# A helical minibinder against a Streptobacillus single-stranded DNA-binding protein

The starting design was an 82-residue helical minibinder, modelled against single-stranded DNA-binding protein from Streptobacillus. Every structure and binding effect described here was computed, not measured.

Target sequence: MKSASFIGRMSYKSNIELKKNVKLIKFELAINKKDSDTEYFKFTAWGKMAEIIETYCQKGVKIWVRAEPRQLKIDGKEFVYFQVEAIELLEFKKENKKEILNNFDW

Starting binder: QEGEESPEAAAQRRRLRRRLFRTIFQLFAERLAGAPLAEAARRFSRFVEQFAEPFVSPETQRMFRRFQRRRFRRYLRARRRQ

Structure prediction before any mutation:
Amino acid sequence: MKSASFIGRMSYKSNIELKKNVKLIKFELAINKKDSDTEYFKFTAWGKMAEIIETYCQKGVKIWVRAEPRQLKIDGKEFVYFQVEAIELLEFKKENKKEILNNFDW
Amino acid sequence: QEGEESPEAAAQRRRLRRRLFRTIFQLFAERLAGAPLAEAARRFSRFVEQFAEPFVSPETQRMFRRFQRRRFRRYLRARRRQ
Repeated sequence: MKSASFIGRMSYKSNIELKKNVKLIKFELAINKKDSDTEYFKFTAWGKMAEIIETYCQKGVKIWVRAEPRQLKIDGKEFVYFQVEAIELLEFKKENKKEILNNFDW
Repeated sequence: QEGEESPEAAAQRRRLRRRLFRTIFQLFAERLAGAPLAEAARRFSRFVEQFAEPFVSPETQRMFRRFQRRRFRRYLRARRRQ
């Protein structure tokens, strides 16, 4: 099994979708590197991870992701995306603090 | 590295995690100000369980949850002495 780890900021997040009765979400992370242009990587998360990303990962939130690279071939062109294996939230935005307090069953 | 996290990235992740949990400690201490210490720690542990549920094996989740519960309990006890 091969995987890659990323720390980056949410730059795009799709609406949550149902595919074959399983939740999925697609997103991109902006990865800043010293002395280089920002890189963007595409991810797909399923199930519980999709729910966590939908609920807590607003645009601009920094997260850690471990994911497996996957390839798609469409009309002879290769595209790479990453299937999420694990996530870790690294910060909350001010707005998300209210969501945590409202969504947690105290 | 063959898809593994670099030492620099791991250190950054740990630093940010510590900062994040300090923020969470503050939120929970405010919301649970009137609760007995043991009850507040139990509710915090339940939050950590939900927060980490999709990411790690059950054994790792339990260790992480117990660690953060202890840290929160110490934080709350010290905060209440002020």

The binder's first helix ran from the target's strands to its C-terminal tail. Binder Glu5 and Arg13 lay against target Trp64, while binder Arg13 and Arg17 formed salt bridges with target Glu88. Farther along, binder Leu16, Leu20, Ile24 and Leu27 covered a largely nonpolar surface including target Leu90, Phe92 and Leu101. The second helix ran back from target Trp106 and Phe104 toward Met49 and Ile52.

Each round edited the best design so far, called the incumbent.

## Round 1: Leu20Arg + Pro54Tyr

This variant's predicted affinity probably fell below that of the starting design, which remained the incumbent. Binder Leu20 had rested on target Glu91 and Phe92, and binder Pro54 on target Lys48, Met49 and Ile52. The variant could not be placed reliably, so a buried charge or an oversized ring is only a possible cause.

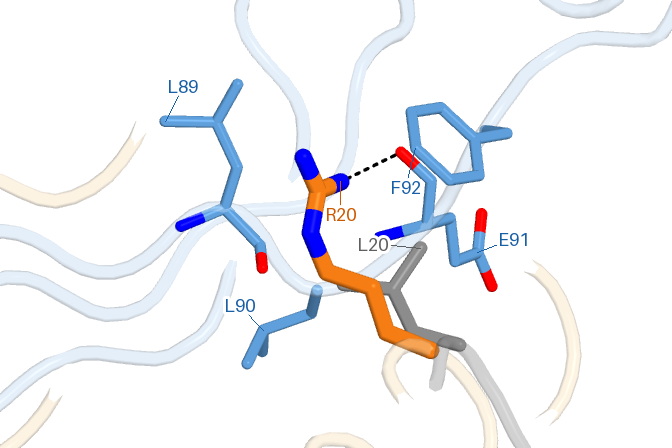
Leu20Arg beside target Leu89, Leu90, Glu91 and Phe92, with the old side chain gray, the new one orange and target residues blue. The close-ups each come from a single predicted structure, whose polar contacts are dashed; the description keeps to bonds found in a majority of the models.

## Round 2: Phe51Gln

The computed effect of Phe51Gln on binding was detrimental, and the edit was dropped. The binder's phenylalanine had leaned against target Leu89. No dependable pose emerged with glutamine, but a flexible, polar amide plausibly made a poor substitute for a ring on this nonpolar surface.

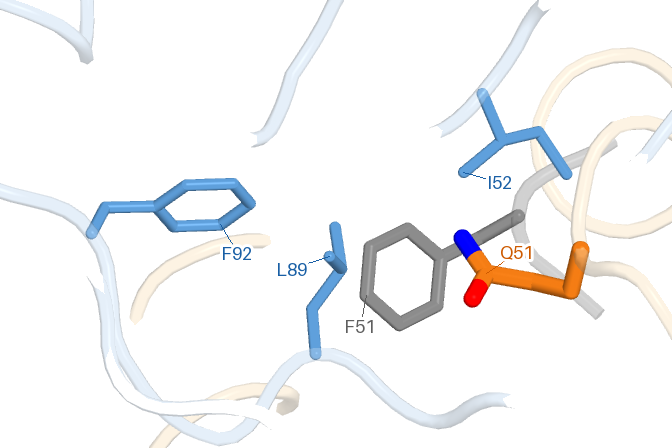
Phe51Gln near target Ile52, Leu89 and Phe92.

## Round 3: Leu27Tyr

Leu27Tyr was predicted to underperform the incumbent and was discarded. Binder Leu27 had nestled against Lys97 and Leu101 on a target helix. The variant's placement was uncertain, though a long, rigid phenol may have fitted badly where a smaller aliphatic group had sat.

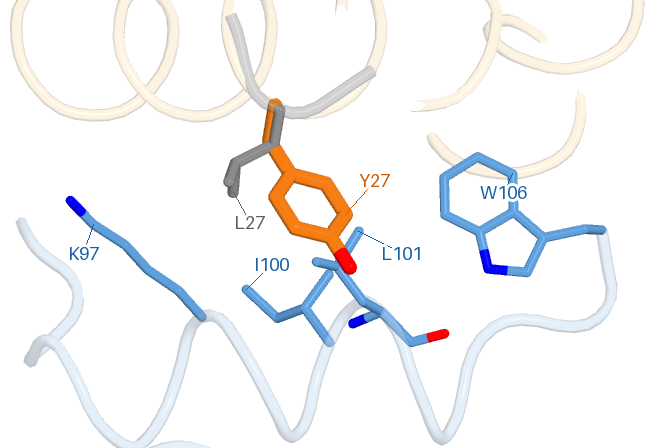
Leu27Tyr, laid onto the earlier pose, near target Lys97, Ile100, Leu101 and Trp106.

## Round 4: Glu5Asn + Leu20Ala

Modelled affinity probably sank with this pair, and neither edit was kept. Binder Glu5 had touched target Ser5 and hydrogen-bonded to target Trp64, while binder Leu20 had covered target Glu91 and Phe92. The shorter replacements may have fallen out of reach, although there was no trustworthy pose to confirm it.

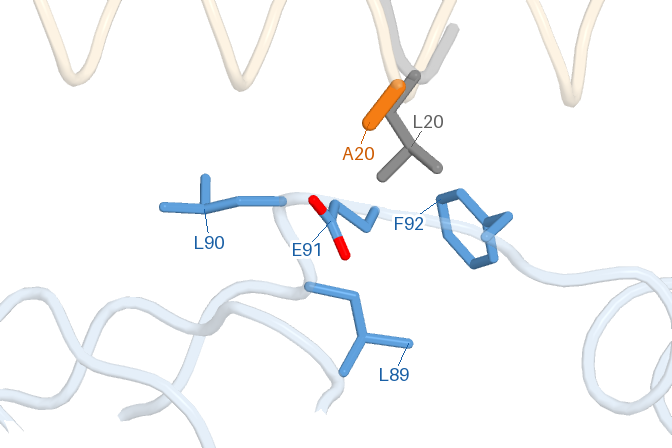
Leu20Ala facing target Leu90, Glu91 and Phe92.

## Round 5: Glu4Gly + Leu20Val

The predicted effect on binding was favorable, and this variant became the incumbent. Binder position 4 only grazed target Ser3, before and after. Binder Val20 kept leucine's partners and added target Leu90, while binder Leu27 and Phe28 reached target Ile100. Compact valine may have let the helix settle more snugly, but its contribution was not separated from glycine's.

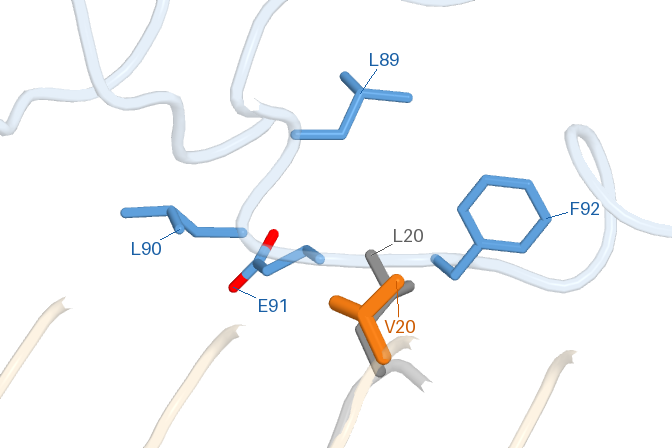
Leu20Val facing target Leu90, Glu91 and Phe92.

## Round 6: Arg43Lys + Thr60Ser

This pair outperformed the incumbent in the predictions and was carried forward. Binder Lys43 lay against target Trp106, where arginine had hydrogen-bonded to the backbone. Binder Ser60 formed a hydrogen bond with target Glu88, whereas threonine had lacked a steady partner. Either edit could have helped, as could shifts elsewhere: binder Phe51 gained target Ile100 as binder Phe28 lost it, and binder Pro54 reached target Tyr56.

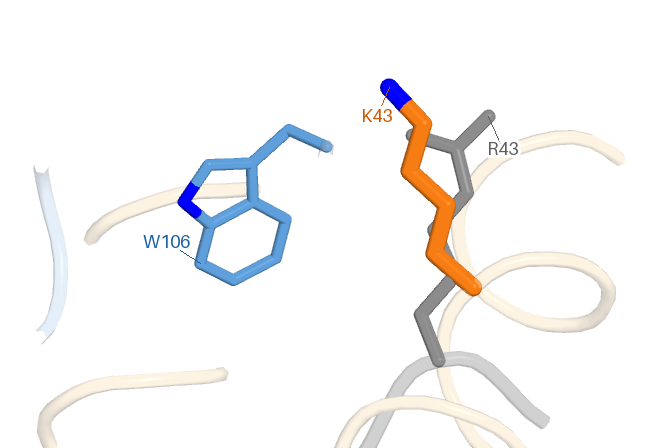
Arg43Lys beside target Trp106, with the old binder laid onto the new pose.

## Round 7: Glu30Asn + Gln50Glu

Predicted affinity probably stayed level, so the incumbent stood. Binder position 30 had no steady partner in either form, and binder Glu50 lay on target Phe104 as the similarly shaped glutamine had. The bond from binder Ser60 to target Glu88 disappeared without evident cost.

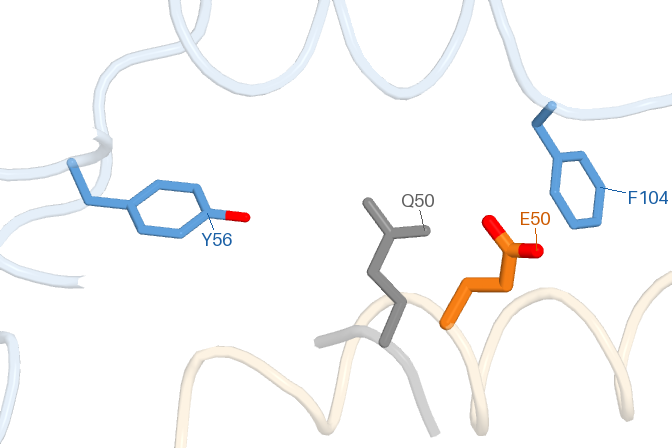
Gln50Glu near target Tyr56 and Phe104.

## Round 8: Leu16Gly + Arg46Tyr

The modelled effect on binding was neutral, and the pair was not adopted. Binder Gly16 gave up most of leucine's contact with target Leu90. Binder Tyr46 stayed on target Phe104 but lost arginine's hydrogen bond to the backbone of target Asp105. These contacts were perhaps dispensable, or offset as binder Gln12 met target Ile7.

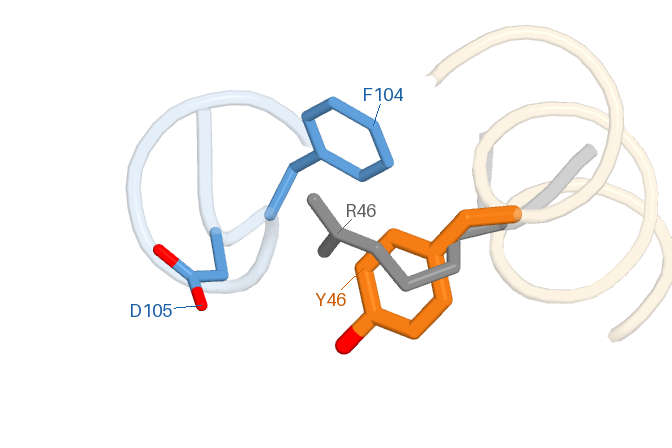
Arg46Tyr beside target Phe104 and Asp105, with the old binder laid onto the new pose.

## Round 9: Thr23Phe + Ser60Tyr

These edits were predicted to underperform the incumbent and were set aside. Binder Phe23 touched target Phe92, as threonine already had. Binder Tyr60 lost the bond to target Glu88 without finding another partner, and binder Pro54 parted from target Tyr56. Added bulk at either site may have been responsible.

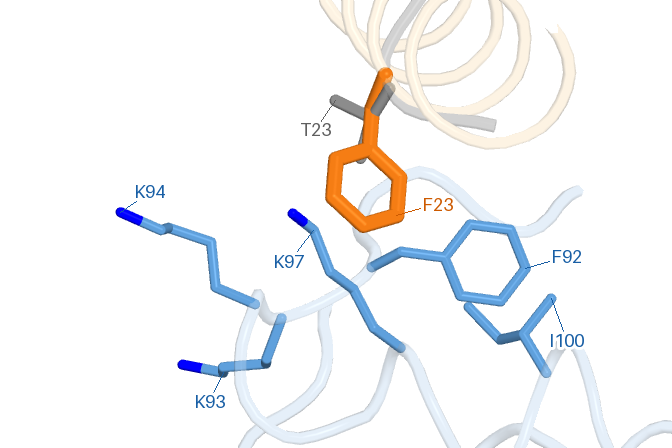
Thr23Phe near target Phe92, Lys97 and Ile100.

## Round 10: Ser60Arg

The Ser60Arg variant's computed affinity probably dropped below the incumbent's, so serine stayed. Despite its complementary charge, the binder's new arginine made no lasting contact with target Glu88. Serine's hydrogen bond had vanished harmlessly in round 7, so poor accommodation of a large side chain seems the likelier explanation, consistent with round 9.

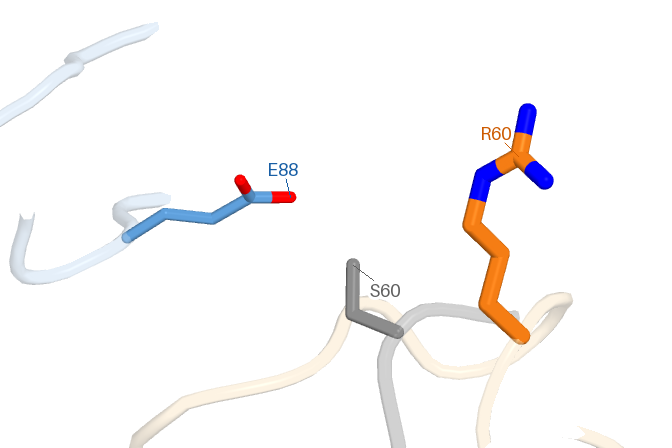
Ser60Arg near target Glu88.

## Round 11: Phe51Tyr

Phe51Tyr had a neutral predicted effect on binding and was not retained. Binder Tyr51 kept contact with target Ile100, hydrogen-bonded to its backbone and reached target Phe104, while binder Thr23 lost target Phe92. The new bond may only have repaid the cost of stripping water from the hydroxyl.

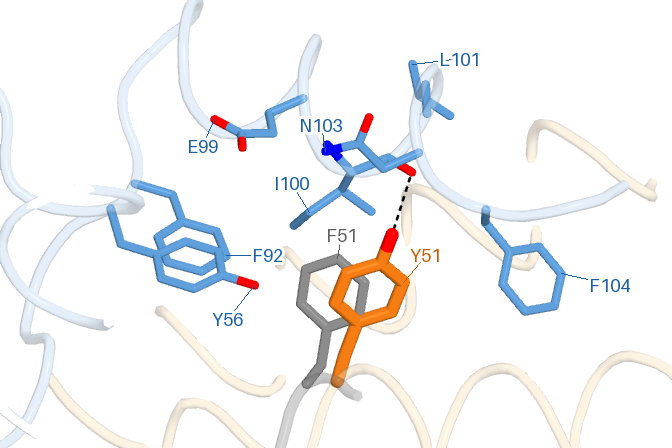
Phe51Tyr among target Tyr56, Phe92, Ile100 and Phe104.

## Round 12: Ile24Tyr + Pro54Met

In the predictions this pair fell short of the incumbent, which stayed in place. Binder Tyr24 kept target Phe92 and added target Ile100, and binder Met54 retained proline's partners, target Tyr56 and Leu89. Binder Glu53 lost target Lys48, but the contacts did not clearly explain the decline.

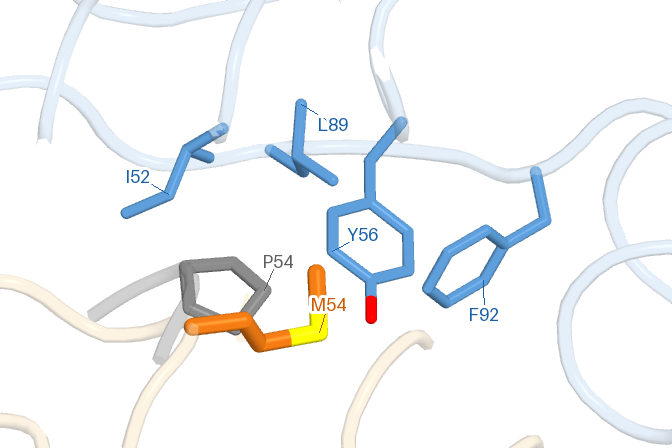
Pro54Met near target Ile52, Tyr56 and Leu89.

## Round 13: Glu30Lys + Phe51His

Expected affinity probably remained level, leaving the incumbent unchanged. Binder Lys30, like glutamate, had no steady partner. Binder His51 kept target Ile100 and added target Phe104, while binder Ser60 lost its bond to target Glu88. Alongside the glutamine and tyrosine results, this suggested that a flat ring was what mattered at position 51.

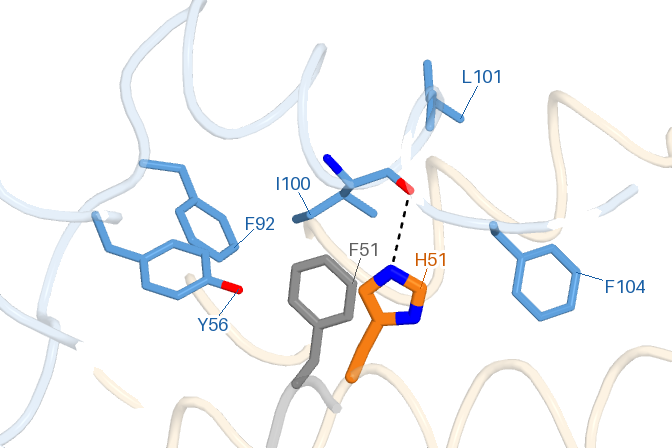
Phe51His among target Tyr56, Phe92, Ile100 and Phe104.

## Round 14: Pro54Leu

The computed effect of Pro54Leu on binding was favorable, and it joined the incumbent. Binder Leu54 stayed on target Tyr56 but left target Leu89, while binder Glu53 and Ser60 lost target Lys48 and Glu88, respectively. Those losses did not explain a gain. Leucine may have suited the helix better than proline, though methionine should have offered similar relief in round 12, where its shape or the accompanying edit may have outweighed it.

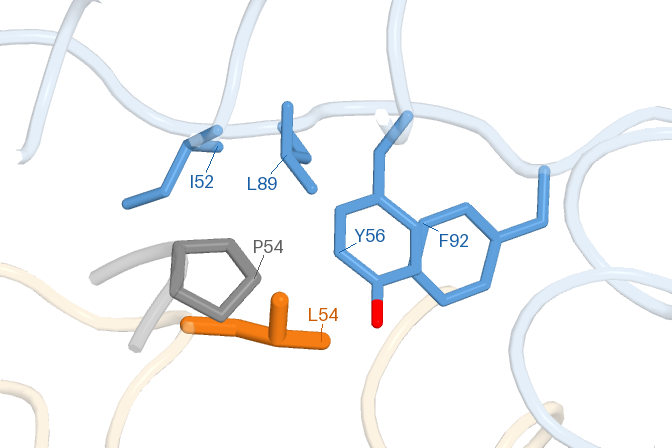
Pro54Leu near target Ile52, Tyr56 and Leu89.

## Round 15: Glu2Asp + Leu32Ile

This pair was predicted to match the incumbent and was left behind. Binder Asp2 brushed target Lys2 and Ser3, where glutamate had made no steady contact, and binder Gly3 gained a backbone hydrogen bond with target Ser3. Binder Ile32 touched target Trp106 more lightly than leucine had. These small changes may have cancelled.

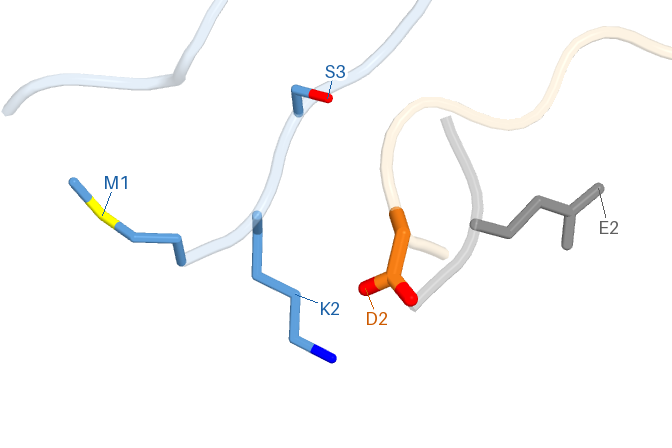
Glu2Asp near target Met1, Lys2 and Ser3.

## Round 16: Ala9Met

The Ala9Met variant's predicted affinity probably rose above the incumbent's, and the edit was kept. Binder Ala9 had scarcely reached target Ile7, whereas methionine spread across target Ser5, Ile7 and Trp64. Its flexible, nonpolar chain plausibly filled vacant space over the strands. Binder Arg17 also settled against target Glu88.

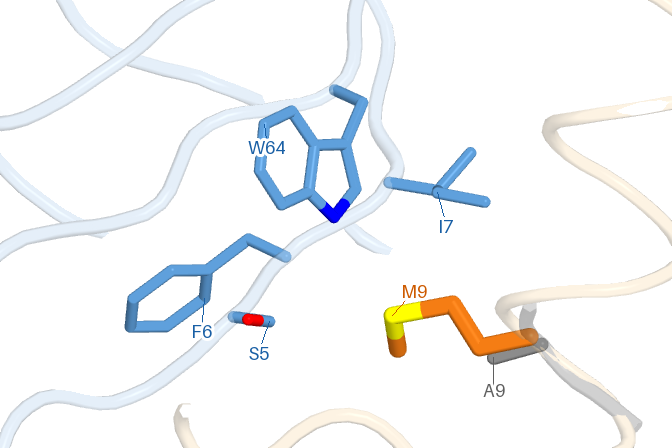
Ala9Met over target Ser5, Phe6, Ile7 and Trp64.

## Round 17: Arg13Ala + Arg31Tyr

The predicted effect on binding was strongly detrimental, and both arginines stayed. Binder Ala13 lost the salt bridge to target Glu88 and only skimmed target Trp64. Binder Glu5 and Arg17 also lost packing on that patch, although binder Ser60 regained its bond. Since binder Tyr31 preserved contact with target Trp106, removal of Arg13 was the likelier cause, but it was not tested alone.

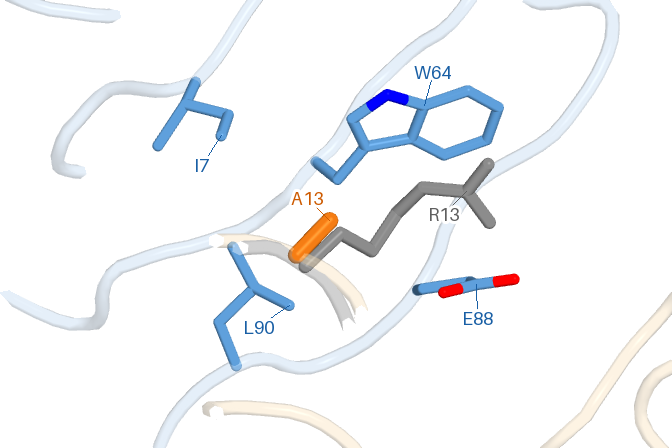
Arg13Ala near target Ile7, Trp64, Glu88 and Leu90.

## Round 18: Gln50Ser + Val56Ile

These edits matched the incumbent in modelled binding and were not taken up. Binder Ser50 stayed on target Phe104 but lost glutamine's bond to the backbone of target Asn103, and binder Phe47 left target Ile100. Binder Ile56 pressed against target Met49 and Ile52, which valine had only grazed, perhaps balancing those losses.

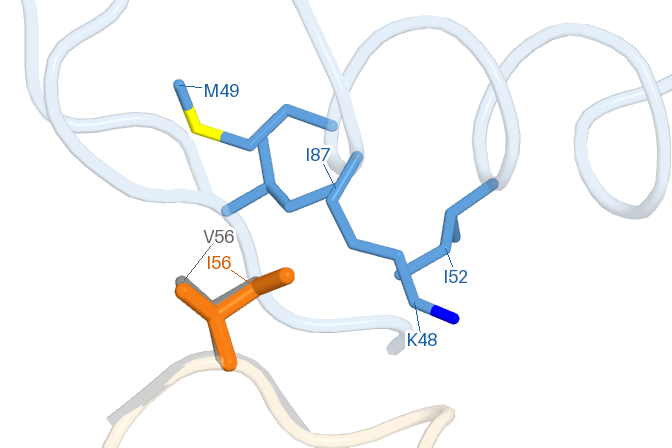
Val56Ile near target Lys48, Met49, Ile52 and Ile87.

## Round 19: Leu27Ile + Ser57Val

Computed affinity probably climbed with this pair, which was adopted. Binder Ile27 kept leucine's partners, target Lys97, Ile100 and Leu101. Binder Val57 lay against target Glu88, where serine had made no steady contact. Binder Met9 reached target Phe6, binder Arg31 reached target Leu101, and binder Ser60 bonded to target Glu88 again as binder Arg17 lost packing there. A subtle reseating seems plausible, with neither edit separately creditable.

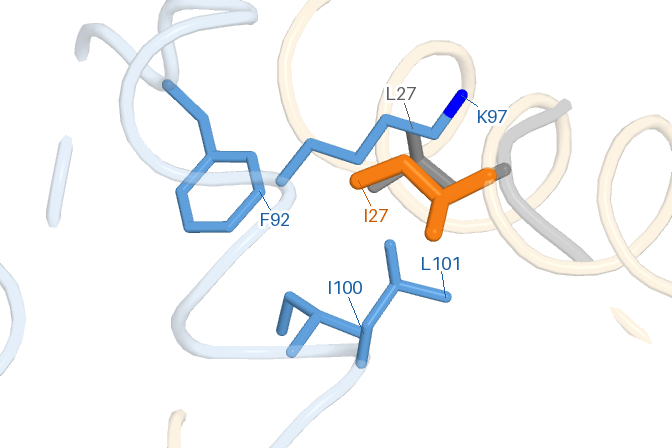
Leu27Ile near target Phe92, Lys97, Ile100 and Leu101.

## The resulting design

The best design combined Glu4Gly + Ala9Met + Leu20Val + Leu27Ile + Arg43Lys + Pro54Leu + Ser57Val + Thr60Ser. It was predicted to bind far better than the starting design, with a confidently modelled interface.

Final binder: QEGGESPEMAAQRRRLRRRVFRTIFQIFAERLAGAPLAEAARKFSRFVEQFAELFVVPESQRMFRRFQRRRFRRYLRARRRQ

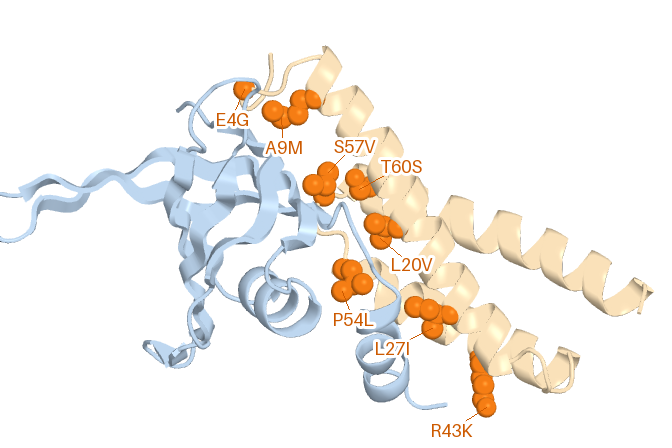
The whole final complex, with the target pale blue, the binder pale orange and side chains that differ from the start as orange spheres.

## What this target wants from a binder

Over the target's strands, the predictions favored methionine at binder position 9, covering target Ile7 and Trp64, and apparently arginine at binder position 13, spanning target Trp64 and Glu88. Along target Leu90, Phe92, Ile100 and Leu101, they favored compact, branched side chains at binder positions 20 and 27, though both gains came in paired edits.

On the binder's second helix, they favored an aromatic ring at 51, facing target Ile100 and Phe104, and leucine at 54, facing target Tyr56. Lysine at binder position 43 beside target Trp106, and valine at 57 and serine at 60 beside target Glu88, also belonged to favored pairs.

The predictions disfavored tyrosine at binder position 27, glutamine at 51 and arginine at 60. Paired edits also cautioned against alanine at 13, arginine or alanine at 20, and large rings at 23, 24, 54 or 60. Overall, well-fitted nonpolar side chains appeared to matter more than extra hydrogen bonds.